# Designing a minibinder against phage tail assembly chaperone G

The surface this binder covered on phage tail assembly chaperone G, from Lactobacillales, was made of two helical stretches and the loops following them. It mixed hydrophobic and aromatic side chains with polar groups and a few acidic residues.

Target sequence: MAISISFKVDGKMNTFKKDDIYFSDNIRAVKHTIVQSKFYNSDDPTPEKYEEMQDDFCEMIADIFNNEFSADQFKRGLSLSSHKKAEEIFTLALGGKVKKDEKEKK

Starting binder, 85 residues: NEDREFVDKALSPGGQKKIRAFLDSMESEMKKDPKYSNHLILVPVFKEEFQKIVDKPDKRTPEHSALAVRGFLKRLARLASVLEN

This is the structural model for those sequences.
């Protein structure tokens, strides 16, 4: 399944593409799911712990795209309005389904 | 109070049984096909997270508990979507 993501690098929109989602991508998505579970079950969620979890999300996306960009480039360049696409890529890497109309995130 | 009502329903004995039954059903479906071997690792992780949510109600505000439960259910739905056709 071909995927793509677009975000700003040095002030210019760039589009990065990947031909398919591979087994290593699935493993990486499983790993991030564990990281999420650790954060959301914390009795004392701090901004630092939240950032660590989100940094791992950005690392996962970079890994999925074969590190054609760094996690930091992605973190700095992705608009909040485009975050939905990154969440869809995570779902697809996990082997899940993304619905055609309005992706439900509940 | 909306958060309290949601939490009370989800974490009631009946709500807990429904969530645990869903996790068991998902695990059973995943065991039927080796393509889900990586996902099977996640089932005990989700079970442990849910148990911790259940075990710590007195240390959380209703808003904090609702966040934990809603976040858990959102992530569970993502995992469960792996079994959708």
């Amino acid at each position: 399944m071909a995927i793509s993501i677009s975000f700003k690098v040095d002030g210019k929109m760039n589009t990065f593409k990947k031909d398919d989602i591979y087994f290593s991508d699935n493993i990486r998505a499983v790993k991030h799911t564990i990281v999420q579970s650790k954060f959301y079950n914390s009795d004392d969620p701090t901004p630092e712990k939240y950032e660590e979890m989100q940094d791992d999300f950005c690392e996962m996306i970079a890994d999925i795209f074969n590190n054609e960009f760094s996690a930091d480039q992605f973190k700095r360049g992705l608009s909040l309005s485009s975050h939905k696409k990154a969440e869809e890529i995570f779902t697809l890497a996990l082997g899940g389904k993304v619905k055609k109309d309005e992706k439900e995130k509940k | 109070n909306e958060d309290r009502e949601f939490v009370d329903k989800a974490l009631s004995p009946g709500g807990q049984k429904k969530i645990r039954a869903f996790l068991d059903s998902m695990e059973s479906e995943m065991k039927k096909d080796p393509k889900y071997s990586n996902h099977l690792i996640l089932v005990p992780v989700f079970k442990e997270e849910f148990q911790k949510i259940v075990d710590k109600p007195d240390k959380r505000t209703p808003e904090h508990s609702a966040l934990a439960v809603r976040g858990f259910l959102k992530r569970l739905a993502r995992l469960a979507s792996v079994l959708e056709n």

All the structures and outcomes here came from computer predictions and assessments of the modelled interface, not from measurements.

At the start, binder helix 3 ran along the target from F23 to D43, while helix 4 met target Q36, Y40 and the stretch from E87 to K97. Each round altered the parent sequence, meaning the best design up to that point.

## Round 1: position 53

The substitution was I to H at position 53, a helix 3 site with no consistent target contact. Predicted affinity fell. The histidine found no steady partner either, although binder K52 gained a salt bridge to target D43. The contacts did not explain the loss, and I53 stayed.

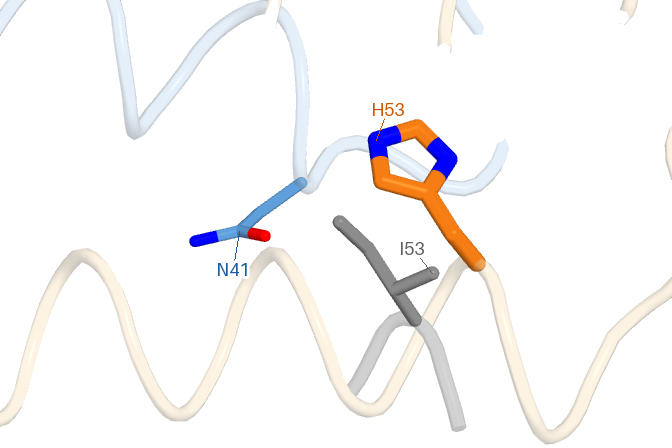
I to H at position 53 near target N41, with the old side chain gray, the new one orange and the target blue. Here and below, any dashes link polar atoms that lie close in one sampled model; a bond that most other predictions lack is treated as absent in the text.

## Round 2: positions 75 and 84

Helix 4 received R to T at position 75 and E to Y at position 84. R75 had rested against target Q36 and Y40, while E84 only grazed target K97 and K99. The pair was predicted to be harmful and was dropped. T75 hardly reached the target, Y84 made no lasting contact, and binder E49 moved its hydrogen bonding from target S37 to N41. Threonine may have been too short, though its effect was not isolated.

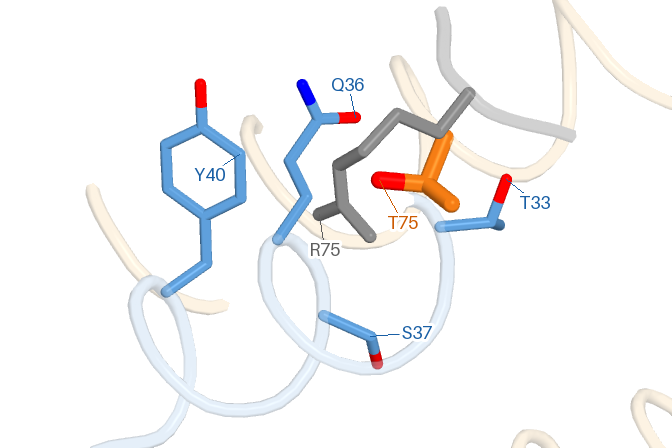
R to T at position 75, with target T33, Q36, S37 and Y40.

## Round 3: position 75

R to H at position 75 replaced the arginine lying against target Q36 and Y40, with no accompanying change. Predicted affinity was far lower, and the variant could not be placed reliably on the target. A short, rigid ring was perhaps a poor stand-in for a long, flexible chain. R75 remained.

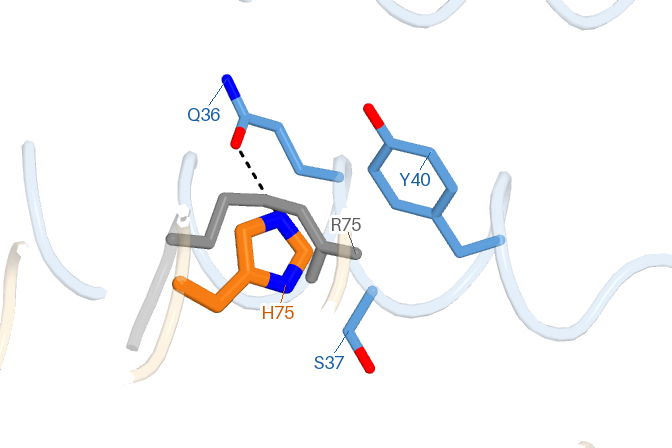
R to H at position 75, with target Q36, S37 and Y40.

## Round 4: positions 60 and 81

This round paired R to E at position 60, a loop site without a steady partner, with S to R at position 81 in helix 4. S81 had hydrogen-bonded to the backbone of target K97. The variant was predicted to bind much more weakly and was discarded. No dependable binding geometry emerged. Added bulk at 81 or negative charge at 60 could have been responsible.

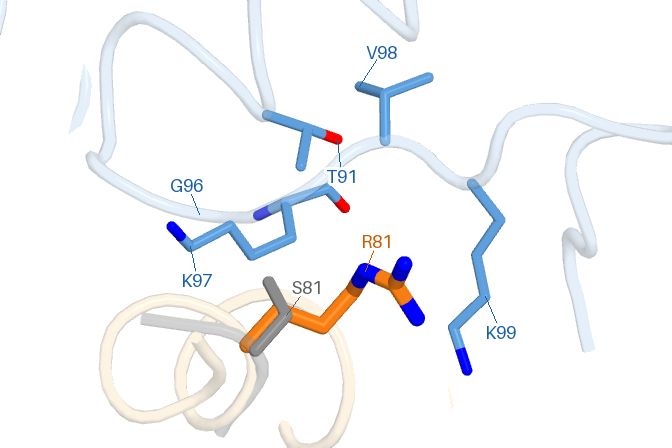
S to R at position 81, overlaid on the parent's pose, with target T91 and G96 through K99.

## Round 5: position 39

In helix 3, H to Q at position 39 replaced a residue hydrogen-bonded to the backbone of target L94. Predicted affinity rose, and Q39 entered the parent sequence. Glutamine bonded to the same backbone, so its flexible amide may simply have offered better geometry.

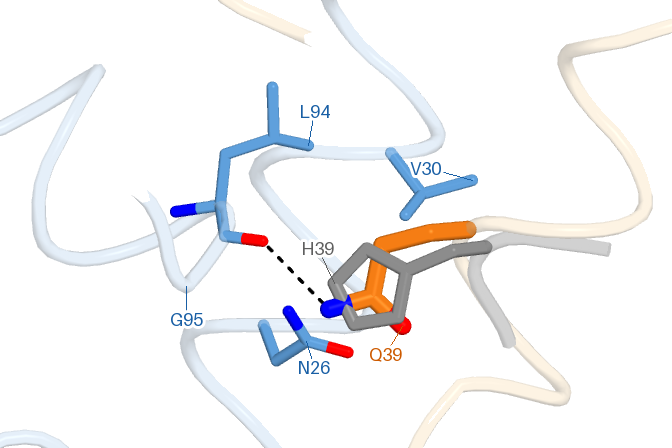
H to Q at position 39, with target N26, V30, L94 and G95.

## Round 6: positions 68 and 76

A to S at position 68 and L to I at position 76 altered two helix 4 residues that lacked regular target contacts. Together they were predicted to be helpful, and both were kept. Neither new side chain engaged the target steadily at this stage, leaving the gain unexplained.

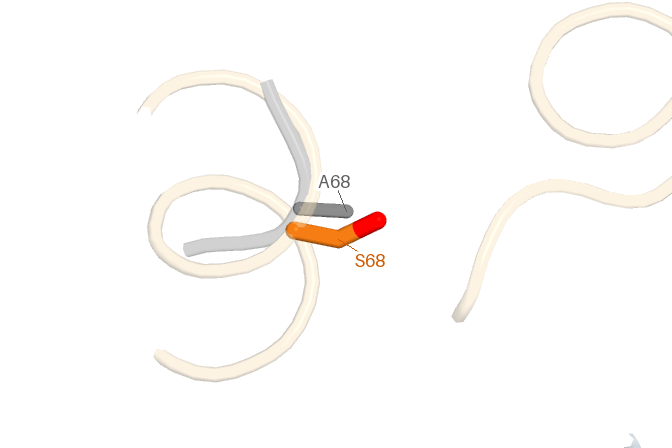
A to S at position 68, with no target residue near enough to draw.

## Round 7: position 57

P to V at position 57 changed a residue at the end of helix 3 that had no stable target contact. The variant was predicted to bind more tightly and became the parent sequence. V57 itself stayed off the target, but binder R60 gained a salt bridge to target D43, and binder H64 and L67 settled against target P45 and Y40, respectively. Removing proline's backbone constraint plausibly let the adjoining loop and helix fit more closely.

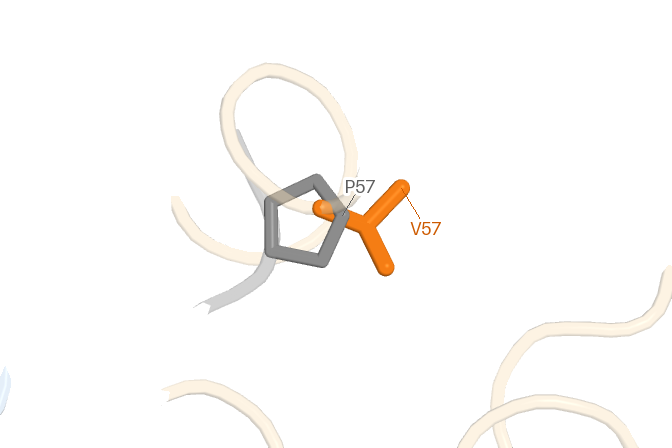
P to V at position 57, with no target residue within drawing range.

## Round 8: positions 49, 71, 78 and 81

The substitutions were E to R at position 49, G to E at position 71, R to H at position 78 and S to A at position 81. E49 and S81 had hydrogen-bonded to target S37 and K97, respectively, and G71 had skimmed target Y40. R78 had formed a salt bridge to target E87, hydrogen-bonded to T91 and lain across F90, T91 and L94.

Predicted affinity fell sharply, and the set was rejected. The complex could not be modelled with confidence. Losing so well connected an arginine was a plausible cause, but any of the four could have contributed.

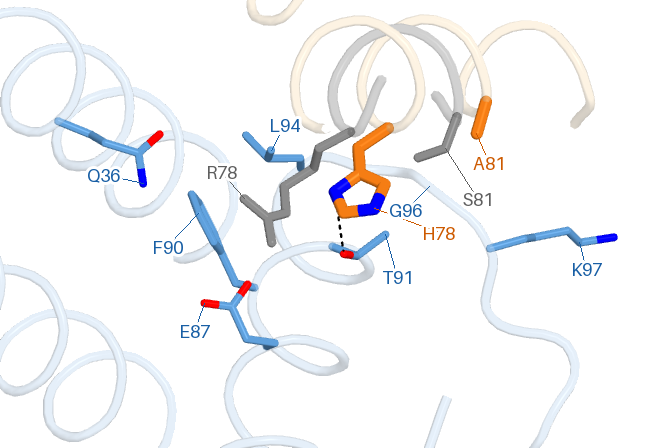
R to H at position 78 and S to A at position 81, with target residues including E87, F90, T91, L94 and K97.

## Round 9: position 75

R to F at position 75 put an aromatic ring where arginine had met target Q36 and Y40. This was predicted to be very harmful, so R75 stayed. F75 still touched both residues and also S37, but binder E49 shifted from target S37 to N41, and binder K52 lost its bond to the N41 backbone. The rigid ring may have disrupted the polar contacts around it.

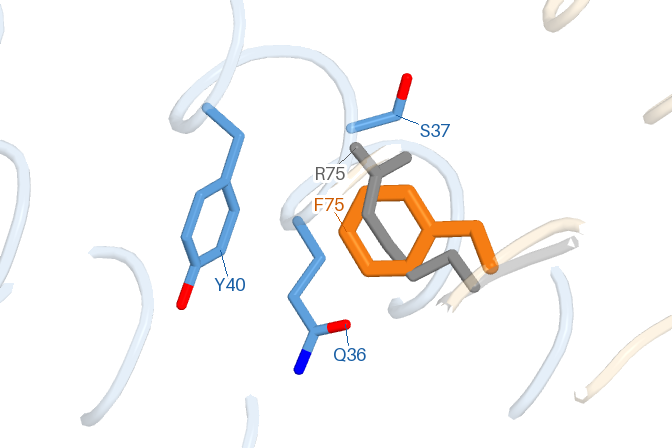
R to F at position 75, with target Q36, S37 and Y40.

## Round 10: positions 18, 49, 72 and 75

This round combined K to A at position 18, E to S at position 49, F to L at position 72 and R to M at position 75. K18 in helix 2 and F72 in helix 4 had no persistent target contacts. E49 had touched target S37 and N41, and R75 had touched target Q36 and Y40.

Predicted affinity was higher, and all four were carried forward. S49 kept the hydrogen bond to target S37, M75 covered target Q36, S37 and Y40, and A18 and L72 remained unengaged. Binder L67 also reached target P45, and binder S81 now bonded to target K97 backbone to backbone. A small serine beside a pliable methionine may have fitted well, though no single substitution could be credited.

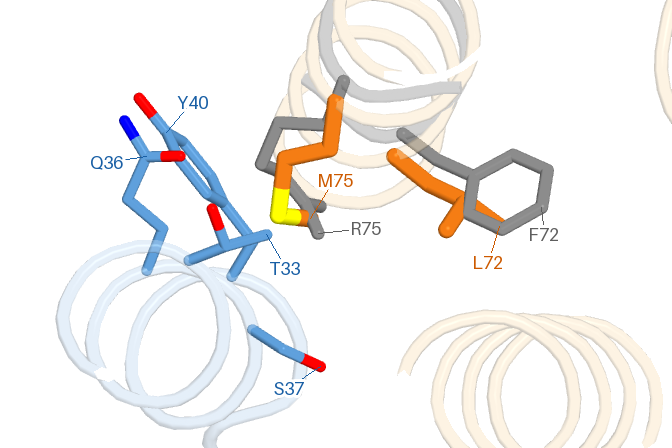
R to M at position 75 and F to L at position 72, with target T33, Q36, S37 and Y40.

## Round 11: positions 42 and 56

Helix 3 received L to N at position 42 and K to N at position 56. L42 had nestled among target V30, T33 and I34, and K56 had formed a salt bridge to target D43. The variant was predicted to bind far more weakly and was dropped. N42 touched T33 and bonded to the V30 backbone but no longer reached I34, while N56 lost the salt bridge. The new hydrogen bond probably could not make up for the lost hydrophobic packing and charge pairing.

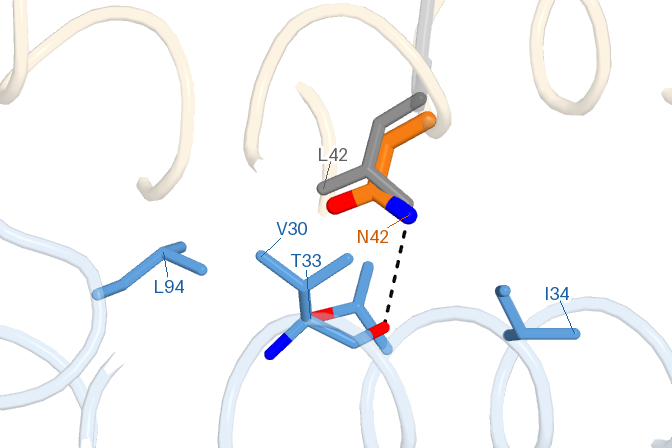
L to N at position 42, with target V30, T33, I34 and L94.

## Round 12: positions 42 and 78

L to P at position 42 came with R to E at position 78. The leucine had covered target V30, T33 and I34, and the arginine E87, F90, T91 and L94. Predicted affinity fell steeply, and neither was kept. There was no trustworthy complex to inspect, but proline could have distorted helix 3, and glutamate could have repelled target E87.

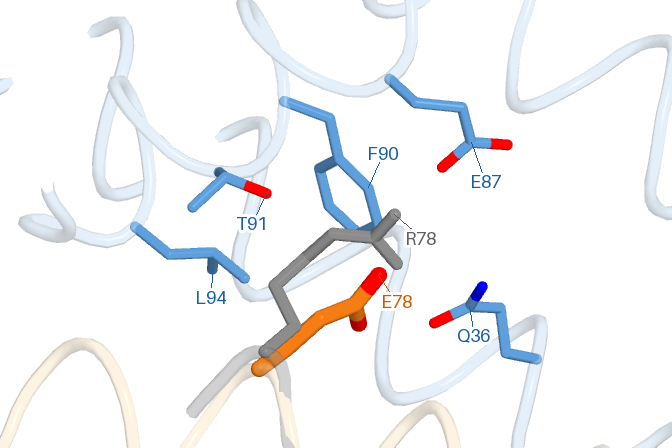
R to E at position 78, with target Q36, E87, F90, T91 and L94.

## Round 13: position 60

R to H at position 60 replaced the loop arginine paired with target D43. It was predicted to be harmless but no help, so the parent sequence stood. H60 only brushed D43, suggesting that this salt bridge was dispensable, perhaps because binder K56 also paired with D43.

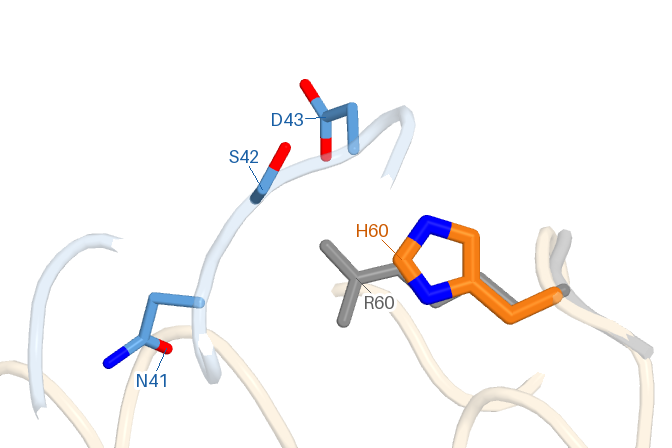
R to H at position 60, with target N41, S42 and D43.

## Round 14: positions 46, 68, 74 and 78

The substitutions were F to H at position 46, S to I at position 68, K to I at position 74 and R to L at position 78. F46 had leaned on target T33, and S68 by now hydrogen-bonded to the target Y40 backbone. K74 had grazed target E87, the salt bridge partner of R78.

Predicted affinity was much lower, and the set was discarded. L78 still lay on target F90, T91 and L94 but lacked arginine's polar bonds. I68 traded its hydrogen bond for packing on Y40, H46 scarcely met T33, and I74 had no steady contact. Hydrophobic contact alone seemed insufficient, although the blame could not be divided.

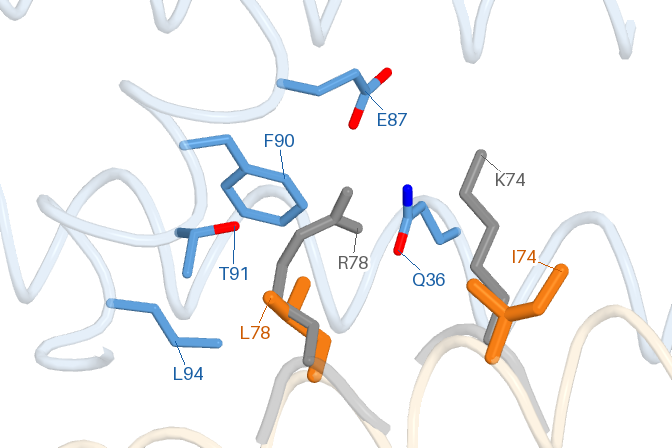
R to L at position 78 and K to I at position 74, with target Q36, E87, F90, T91 and L94.

## Round 15: position 75

M to R at position 75 restored arginine where methionine had covered target Q36, S37 and Y40. Predicted affinity was essentially unchanged, and M75 stayed. Arginine covered the same residues and hydrogen-bonded to S37, while binder S49 lost its own bond there. The exchange may have roughly balanced out.

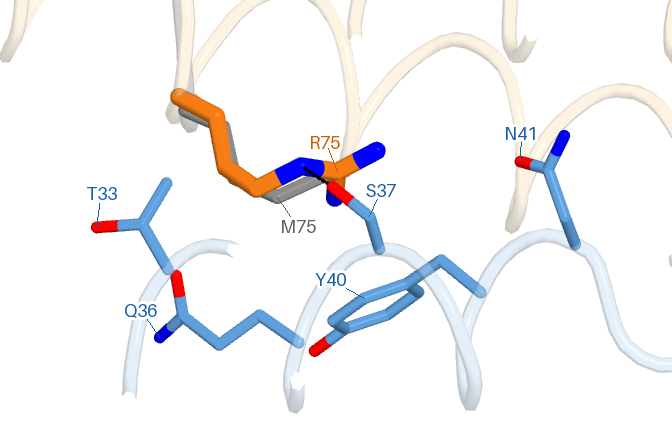
M to R at position 75, with target T33, Q36, S37, Y40 and N41.

## Round 16: positions 39, 49, 67 and 76

Three reversions, Q to H at position 39, S to E at position 49 and I to L at position 76, accompanied L to F at position 67. Q39 and S49 had hydrogen-bonded to target L94 and S37, respectively. L67 had sat against target F39, Y40 and P45, and I76 had no regular partner.

The combination was predicted to be strongly harmful and was rejected. H39 and F67 kept their predecessors' partners, but E49 bonded to target N41 instead of S37, and binder I41 and H64 lost their respective packing on target V30 and P45. Larger side chains at 49 and 67 may have shifted the fit, though neither was tested alone.

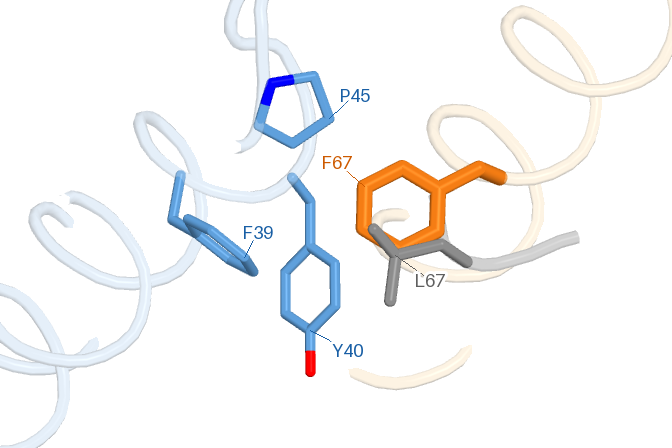
L to F at position 67, with target F39, Y40 and P45.

## The resulting design and what the target favored

The best design came from round 10 and was predicted to bind far more tightly than the start. It carried the new residues A18, Q39, S49, V57, S68, L72, M75 and I76.

Its sequence: NEDREFVDKALSPGGQKAIRAFLDSMESEMKKDPKYSNQLILVPVFKESFQKIVDKVDKRTPEHSALSVRGLLKMIARLASVLEN

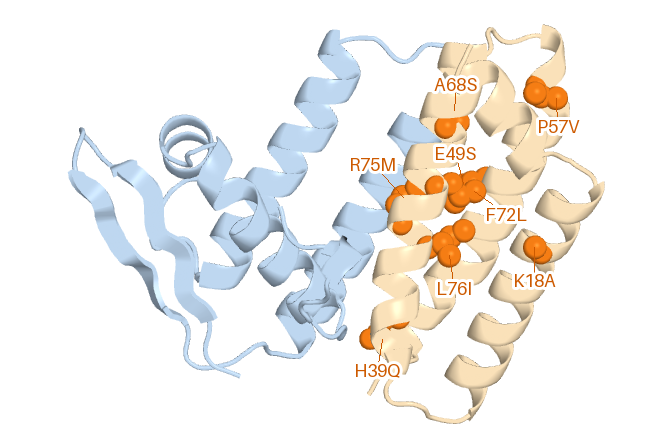
The whole final complex, with the target pale blue, the binder pale orange and side chains that differ from the start as orange spheres.

On helix 3, the predictions favored hydrophobic I41, L42 and F46 over the target patch of V30, T33 and I34. Polar binder residues surrounded them: N38 bonded to target N26, Q39 to the L94 backbone, a small S49 to S37, and K52 to the N41 backbone. Binder K56 supplied positive charge to target D43, and valine was preferred to proline at 57.

On helix 4, they favored arginine at 78, which could both pair with target E87 and pack across F90, T91 and L94. Position 75 did best with a long, flexible methionine or arginine. Binder H64, L67 and S68 covered the target's F39 to P45 region, while binder S81 and V82 met target L94, G95 and K97.

The predictions argued most directly against histidine or phenylalanine at 75. With less certainty, because those substitutions came in groups, they also disfavored threonine at 75, asparagine or proline at 42, and giving up arginine at 78.